Recognition of ATP synthase subunit delta by a minibinder

The target is the delta subunit of bacterial ATP synthase, which helps link the enzyme's catalytic head to its peripheral stalk. The site is a largely helical surface where nonpolar side chains lie among charged and polar ones, and the binder is a helical protein of 68 residues. All structures and binding changes described here are computed, not observed.

Target sequence: MSAAVARRYAVALADVVFSRNEAREVQEELLAWQRMIEEHALLLEVFRNPTVRREQKRKVLESLIARTRVRQTTANFLRVLLQNHRLAQLEEINRYFAAELDARKGVISAQVTTARPLDDETRERLRERLKAVTGREVRLQFTIDPNLIGGIVTRIGSTVYDGSVRGQLQTIRERLMGEGLS

Starting binder: MSEAQRRHLRRLLRRMMEQGAEGFEAAVLYTLSLQFPIISREELKREYSEEFVRFAEEFAEEYRRFMQ

A model of the two together, with the target as the first chain:
Amino acid sequence: MSAAVARRYAVALADVVFSRNEAREVQEELLAWQRMIEEHALLLEVFRNPTVRREQKRKVLESLIARTRVRQTTANFLRVLLQNHRLAQLEEINRYFAAELDARKGVISAQVTTARPLDDETRERLRERLKAVTGREVRLQFTIDPNLIGGIVTRIGSTVYDGSVRGQLQTIRERLMGEGLS
Amino acid sequence: MSEAQRRHLRRLLRRMMEQGAEGFEAAVLYTLSLQFPIISREELKREYSEEFVRFAEEFAEEYRRFMQ
């Protein structure tokens, strides 16, 4: 349903921003727009409500584009989203866009599942250790599964690592060294 | 947001839509400025007719009272 469509918009945008070397700037502008829409119920309703006339929506969009001073690439993307009734789904589009940018830049994304919440210091130490082992920037997302029996489960791409943190880091290092030497 | 707030917001939105595109824009921009400084009161008065300025100010005040 919406996930496949959101991913298609995100991939198309990624193609444009990489060809123009604008990825970071456009991402920052779209995240700011997402926050503006999420923080103001009136604005979300203006854009999602089908009884609001297209010209009224468009005039609000153009005025906000001018006042937020986004680059042309960002402005054009927002216009396309409005035209296709997708502007209210900007949060989901931004999630897929961030993932696509990470993939193209070689940033390692990892989902870390624990039985209990990790404190901030432990989270940062894990990120730093993964960065040291991989040699790349690492983005971690933490999830709690109370049914998890012991340890930590880390997923990178389609590969799942479990066991002790030290053991997982060693296994990840060995895989990356093998892939890099091959 | 409660269901009562959603119904009231939609009622307010219908009133905004009756103002045409210019009045609609004025009300949205000024109401957003309660939290995001998008347009100042002085800018509003320069850019819109007195009729739309009054509507935007009344609308923003009603929105603030209802949505707080």

The target presents nonpolar Leu42, Leu43, Val46, Val52, Val60 and Leu64, flanked by charged Glu45, Arg48, Lys59 and Arg67. Every replacement is in the binder, and each variant is made from and compared with the template, the best design up to that point.

The first variant combines Met16→Arg and Phe24→Leu. Met16, in helix 1, rests on target Leu42, while Phe24, in helix 2, contacts target Val46, Val52, Gln56 and Val60. According to the prediction, this variant binds far worse than the template. No reliable pose emerges. Either a charge beside leucine or a smaller side chain among the valines could be responsible.

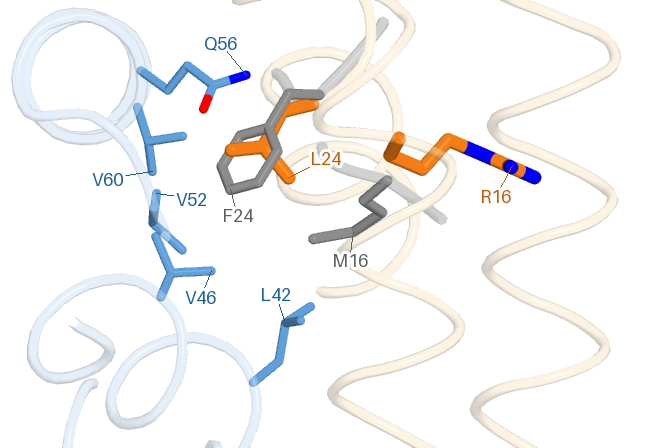
Met16→Arg and Phe24→Leu near target Leu42, Val46, Val52, Gln56 and Val60, with old side chains gray, new ones orange and target residues blue. Dashes in these pictures mark polar contacts in a single prediction; some don't hold up in repeat predictions, and the text doesn't count them.

Glu47→Pro removes a helix 3 residue that forms a salt bridge with target Arg67. The computed verdict is weakened binding. Pro47 makes no lasting contact, and binder Glu25 loses its bridge to target Lys59. Proline lacks a backbone amide hydrogen and may distort the helix.

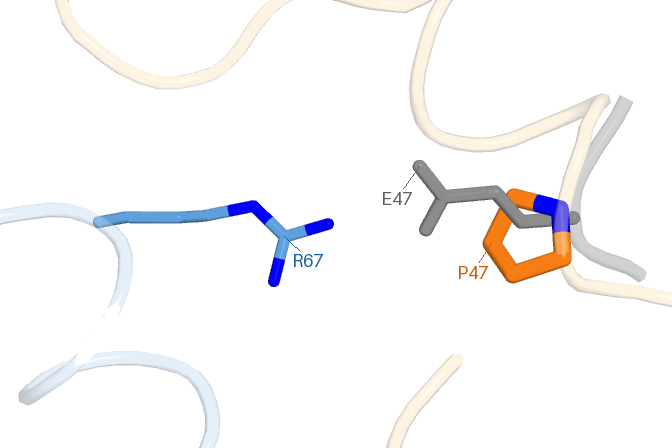
Glu47→Pro beside target Arg67.

Leu32→Phe is paired with Ile38→Pro. Leu32, in helix 2, lies against target His40, Leu43 and Leu64; Ile38, in the following loop, touches target Arg67 and hydrogen-bonds to it through the backbone. For this pair, predicted binding falls sharply. The complex has no dependable placement, perhaps because the ring crowds its neighbors or proline reshapes the loop.

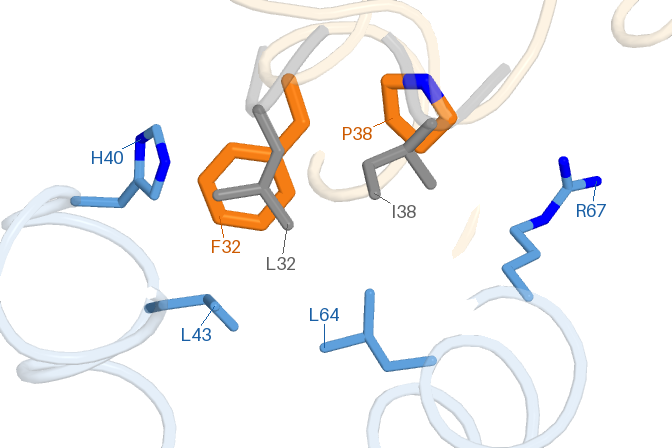
Leu32→Phe and Ile38→Pro with target His40, Leu43, Leu64 and Arg67.

Met1→Lys, Glu25→Arg and Leu32→Ala come together. Terminal Met1 touches target Ala41, Glu25 in helix 2 bridges to target Lys59 and hydrogen-bonds to Ser63, and Leu32 sits as before. So altered, the binder is expected to bind much less strongly. Its position is unresolved. Charge reversal beside Lys59 and lost bulk at position 32 are both plausible, inseparable causes.

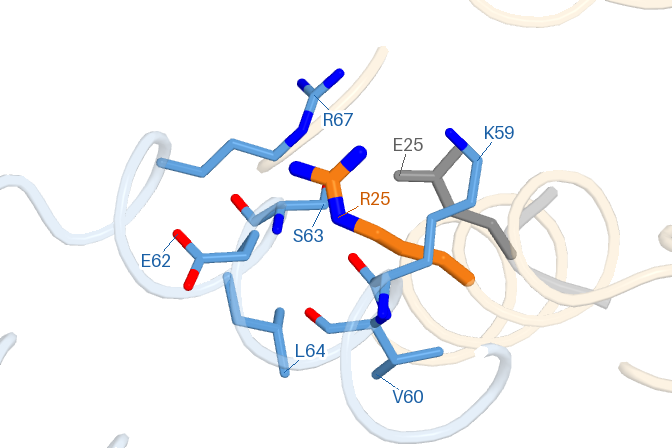
Glu25→Arg, overlaid on the earlier design's pose, near target Lys59, Ser63 and Arg67.

Glu43→Phe changes a helix 3 residue that only grazes target Arg67. The prediction has this variant binding worse than the template. Phe43 lies against Arg67, but that arginine loses its salt bridge with binder Glu47 and its hydrogen bond to the Ile38 backbone. The ring apparently compensates poorly for these polar interactions.

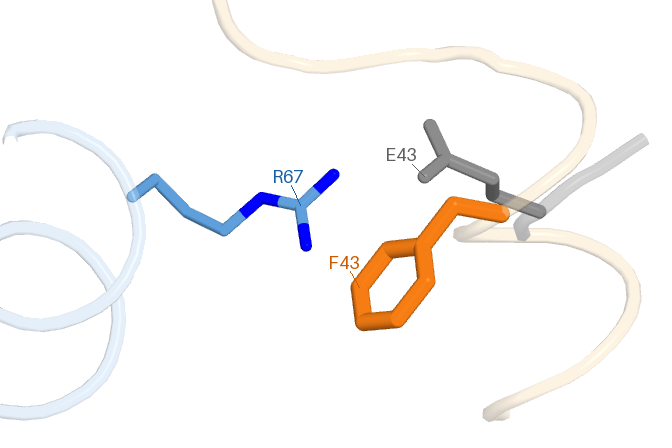
Glu43→Phe beside target Arg67.

Phe59→Leu shrinks a helix 4 side chain that touches target Leu42. The computed verdict is essentially unchanged binding, and the template is kept. Leu59 has no persistent target contact, while binder Val28 now reaches Leu42. The ring's contact seems dispensable, perhaps because several other residues surround that leucine.

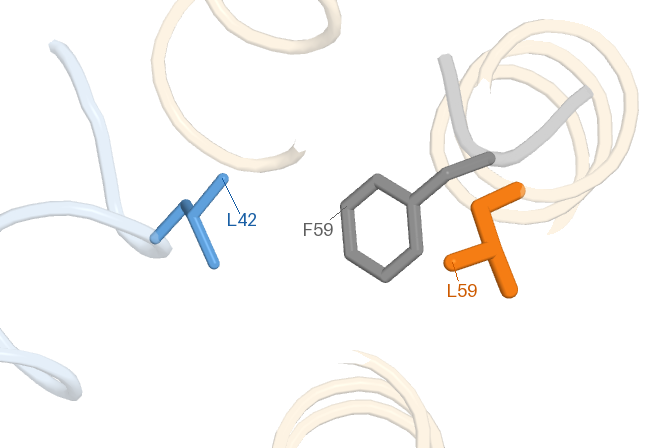
Phe59→Leu beside target Leu42.

Phe24→Ile replaces the ring that spans target Val46, Val52, Gln56 and Val60. Here, modelled binding gets much worse. Ile24 keeps the Gln56 contact but reaches none of the valines. Nonpolar character alone is evidently insufficient: a short, branched side chain seems unable to cover this patch.

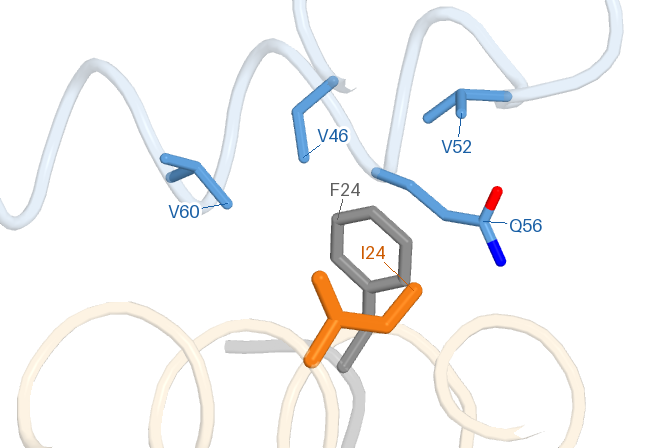
Phe24→Ile among target Val46, Val52, Gln56 and Val60.

Arg10→Ser accompanies Ser40→Asp. Arg10, in helix 1, bridges to target Glu45 but lies near the like-charged Arg48; loop residue Ser40 has no regular target contact. With these replacements, the binder is expected to bind more strongly, and the variant becomes the template. Ser10 just brushes target Glu45 and Asn49, and Asp40 stays off the interface, while binder Met17 gains target Thr51 and Ala21 gains Lys59. Relief of repulsion or an effect on the loop might contribute, but neither replacement can be credited alone.

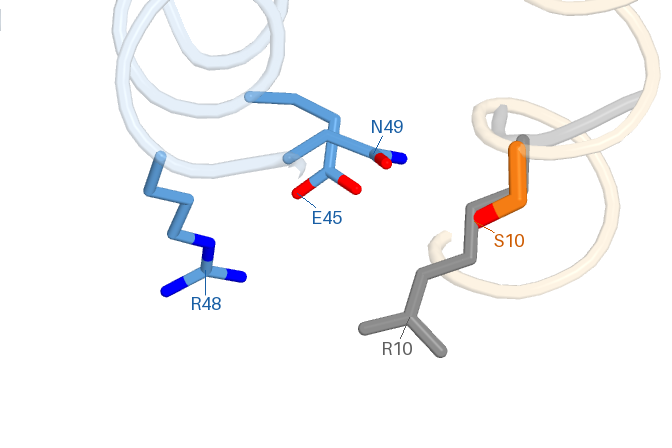
Arg10→Ser near target Glu45, Arg48 and Asn49.

Phe24→His exchanges one ring for another amid the three target valines and Gln56. According to the prediction, the variant binds far worse than the new template. No convincing complex forms. Imidazole is smaller and more polar than phenyl, so, taken with isoleucine, the result suggests that both size and hydrophobicity matter.

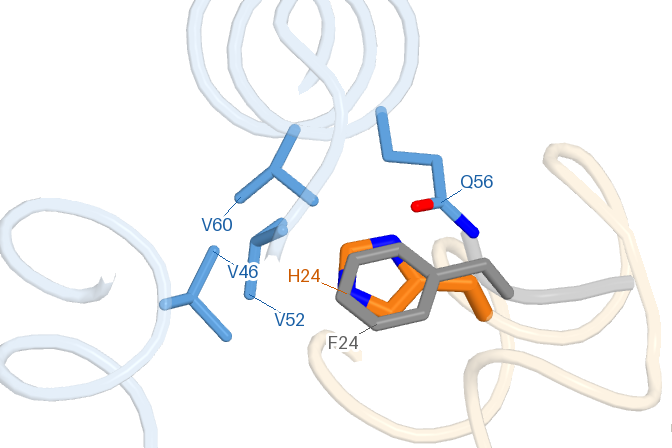
Phe24→His among target Val46, Val52, Gln56 and Val60.

Ala21→Trp enlarges a helix 2 residue that rests against target Lys59. The computed verdict is greatly weakened binding. Trp21 touches target Gln56, Lys59 and Val60, but binder Met17 loses both its packing and its backbone hydrogen bond with Gln56. The indole probably intrudes on a close fit between the chains.

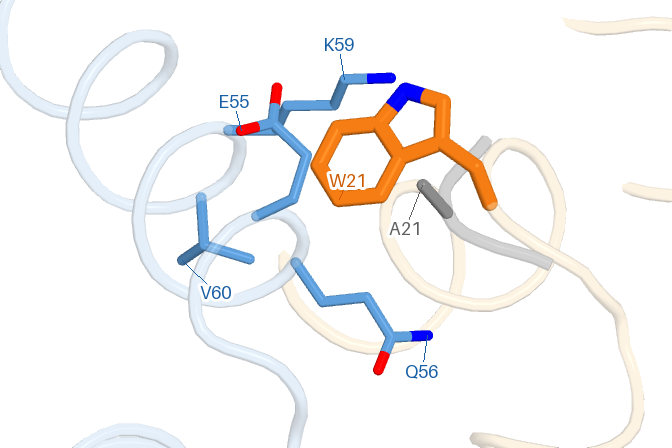
Ala21→Trp near target Glu55, Gln56, Lys59 and Val60.

Arg6→Asn is combined with Leu32→Trp. Arg6, in helix 1, is close to target Arg48, and Leu32 in this template touches target His40 and Leu43. For this combination, predicted binding drops steeply. Asn6 makes no sustained contact. Trp32 keeps His40 and reaches target Met36, Leu64, Arg67 and Thr68, but leaves Leu43, while binder Ile38 loses Arg67 and Thr68. Tryptophan may displace the loop, although a cost from Asn6 cannot be excluded.

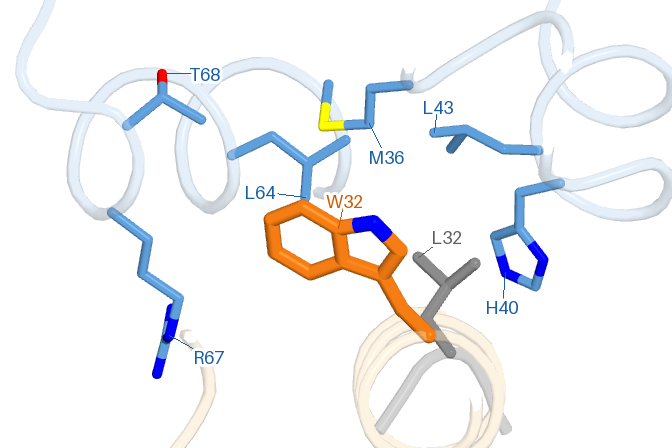
Leu32→Trp among target Met36, His40, Leu43, Leu64, Arg67 and Thr68.

Leu29→Glu alters a helix 2 residue lying on target Ser63 and Leu64. So changed, the binder is expected to bind much less strongly. Its placement becomes uncertain. Although target Arg67 is nearby, a carboxylate probably pays too much for shedding water against leucine.

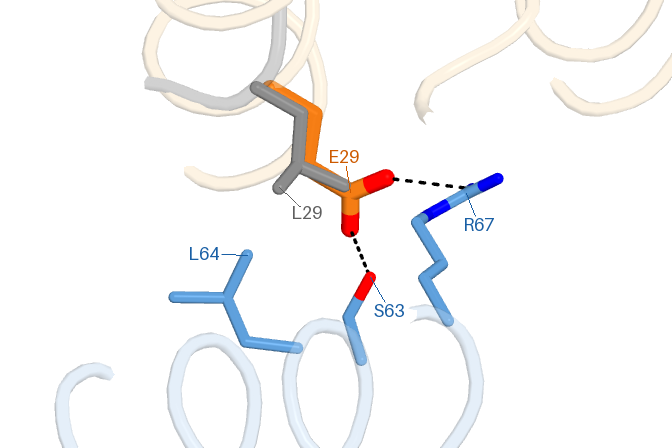
Leu29→Glu near target Ser63, Leu64 and Arg67.

Leu13→Thr comes with Ile38→Gln. Leu13, in helix 1, contacts target Leu42 and Glu45, and Ile38 contacts target Arg67 and Thr68. The prediction has this variant binding far worse than the template. Thr13 retains only Glu45, and Gln38 scarcely reaches its former partners. Both replacements give up nonpolar packing, and either may explain the decline.

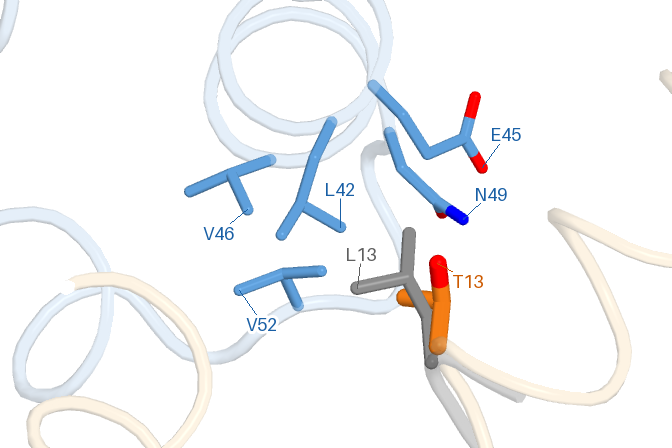
Leu13→Thr near target Leu42, Glu45, Val46, Asn49 and Val52.

Ser10→Arg, Gln19→Arg and Glu47→Arg are made together. Ser10 skims target Glu45 and Asn49, Gln19 in helix 1 has no consistent contact, and Glu47 bridges to target Arg67. The computed verdict is improved binding, and all three enter the template. Arg10 restores the bridge to Glu45, and Arg19 remains off the interface. Arg47 sits near the like-charged Arg67, which now pairs with binder Glu43. That exchange may offset the reversal, but the contacts do not identify the source of the gain. Nor was serine clearly the better choice at position 10.

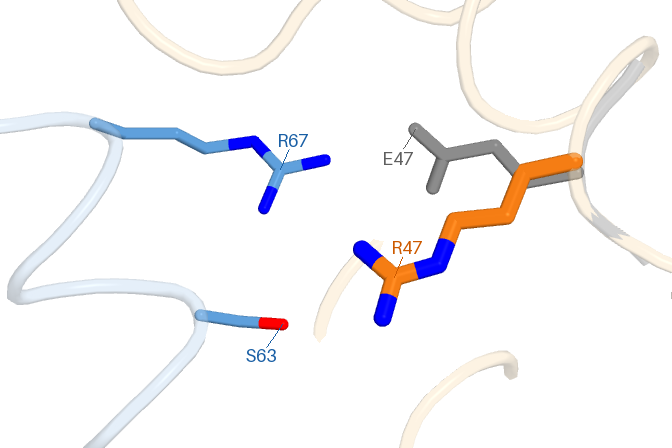
Glu47→Arg near target Ser63 and Arg67.

Ile38→Phe changes the loop residue lying against target Arg67 and Thr68. In this case, modelled binding gets better, and the variant becomes the template. Phe38 keeps both partners and adds target Met36. Elsewhere, binder Leu32 regains target Leu64 and Glu25 bridges to Lys59. The longer ring likely extends the nonpolar contact without dislodging its neighbors.

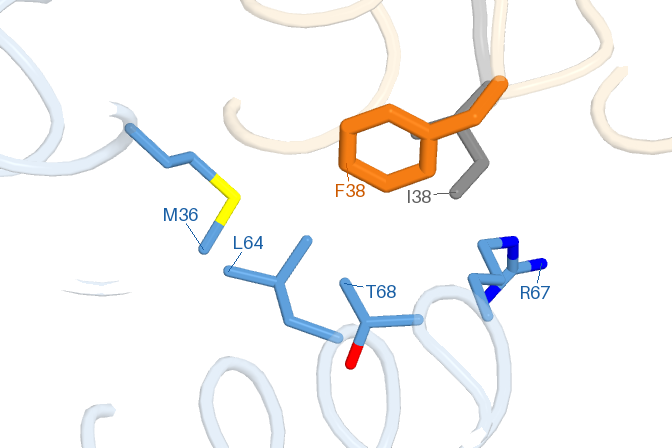
Ile38→Phe among target Met36, Leu64, Arg67 and Thr68.

Phe24→His is joined by Glu43→Phe. Phe24 still covers the target's valines and Gln56, and Glu43 now bridges to target Arg67. With both replacements, the binder is expected to bind far less strongly. No trustworthy pose results. Each was unfavorable alone in an earlier template, and histidine could by itself account for a loss this large.

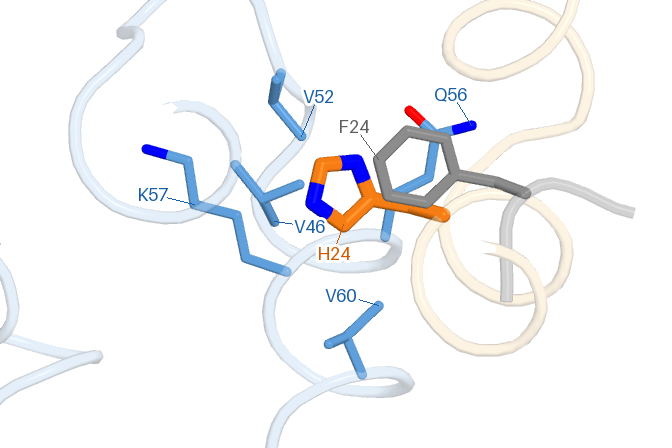
Phe24→His, overlaid on the earlier design's pose, among target Val46, Val52, Gln56 and Val60.

Ala21→Tyr is paired with Glu25→Asp. Both original residues touch target Lys59, with Glu25 supplying the salt bridge and a hydrogen bond to target Ser63. According to the prediction, this variant binds far worse than the template. The binder finds no well-defined position. Tyrosine may crowd the interface as tryptophan seemed to, or aspartate may be too short to reach its partners.

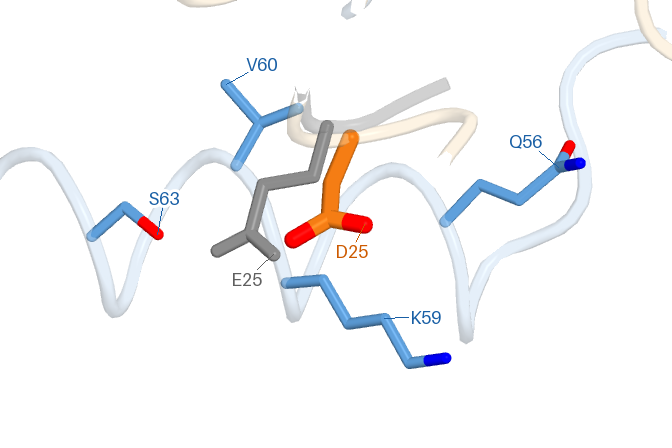
Ala21→Tyr's companion replacement, Glu25→Asp, near target Gln56, Lys59, Val60 and Ser63.

The best design overall carries Gln19→Arg, Ile38→Phe, Ser40→Asp and Glu47→Arg, with position 10 back at arginine. It is predicted to bind far better than the starting binder, through a confidently modelled interface.

Best binder: MSEAQRRHLRRLLRRMMERGAEGFEAAVLYTLSLQFPFIDREELKRRYSEEFVRFAEEFAEEYRRFMQ

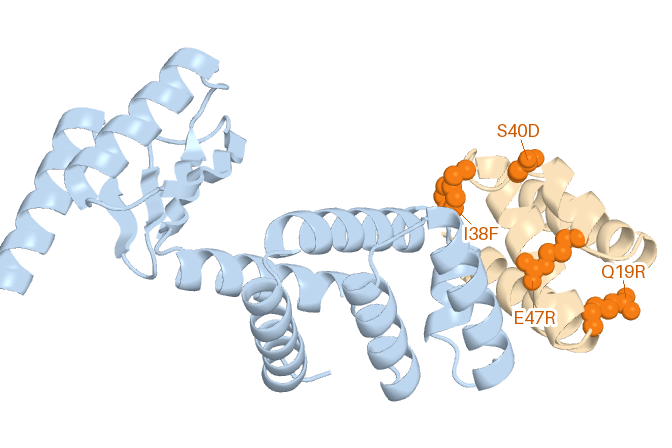
The complete complex, with the target pale blue, the binder pale orange and side chains that differ from the start shown as orange spheres.

The predictions favor a well-fitted nonpolar center. Binder position 24 calls for a large hydrophobic ring over target Val46, Val52 and Val60, and position 29 for a nonpolar side chain against target Leu64. Phenylalanine at 38, reaching target Met36, is the only replacement that improves predicted binding on its own. Leucines at 13 and 32 and methionine at 16 are best retained, although they were changed only in combination. The ring at 59 appears optional.

Around this center, the favored design pairs binder Arg10 with target Glu45, Glu25 with target Lys59 and Ser63, and Glu43 with target Arg67, while position 47 need not be acidic. The predictions argue against bulk at 21, smaller or polar residues at 24, a carboxylate at 29, a ring at 43 and proline at 47, and more tentatively against resizing Leu32. A larger side chain seems to help only when it adds to the interface without displacing what is already there.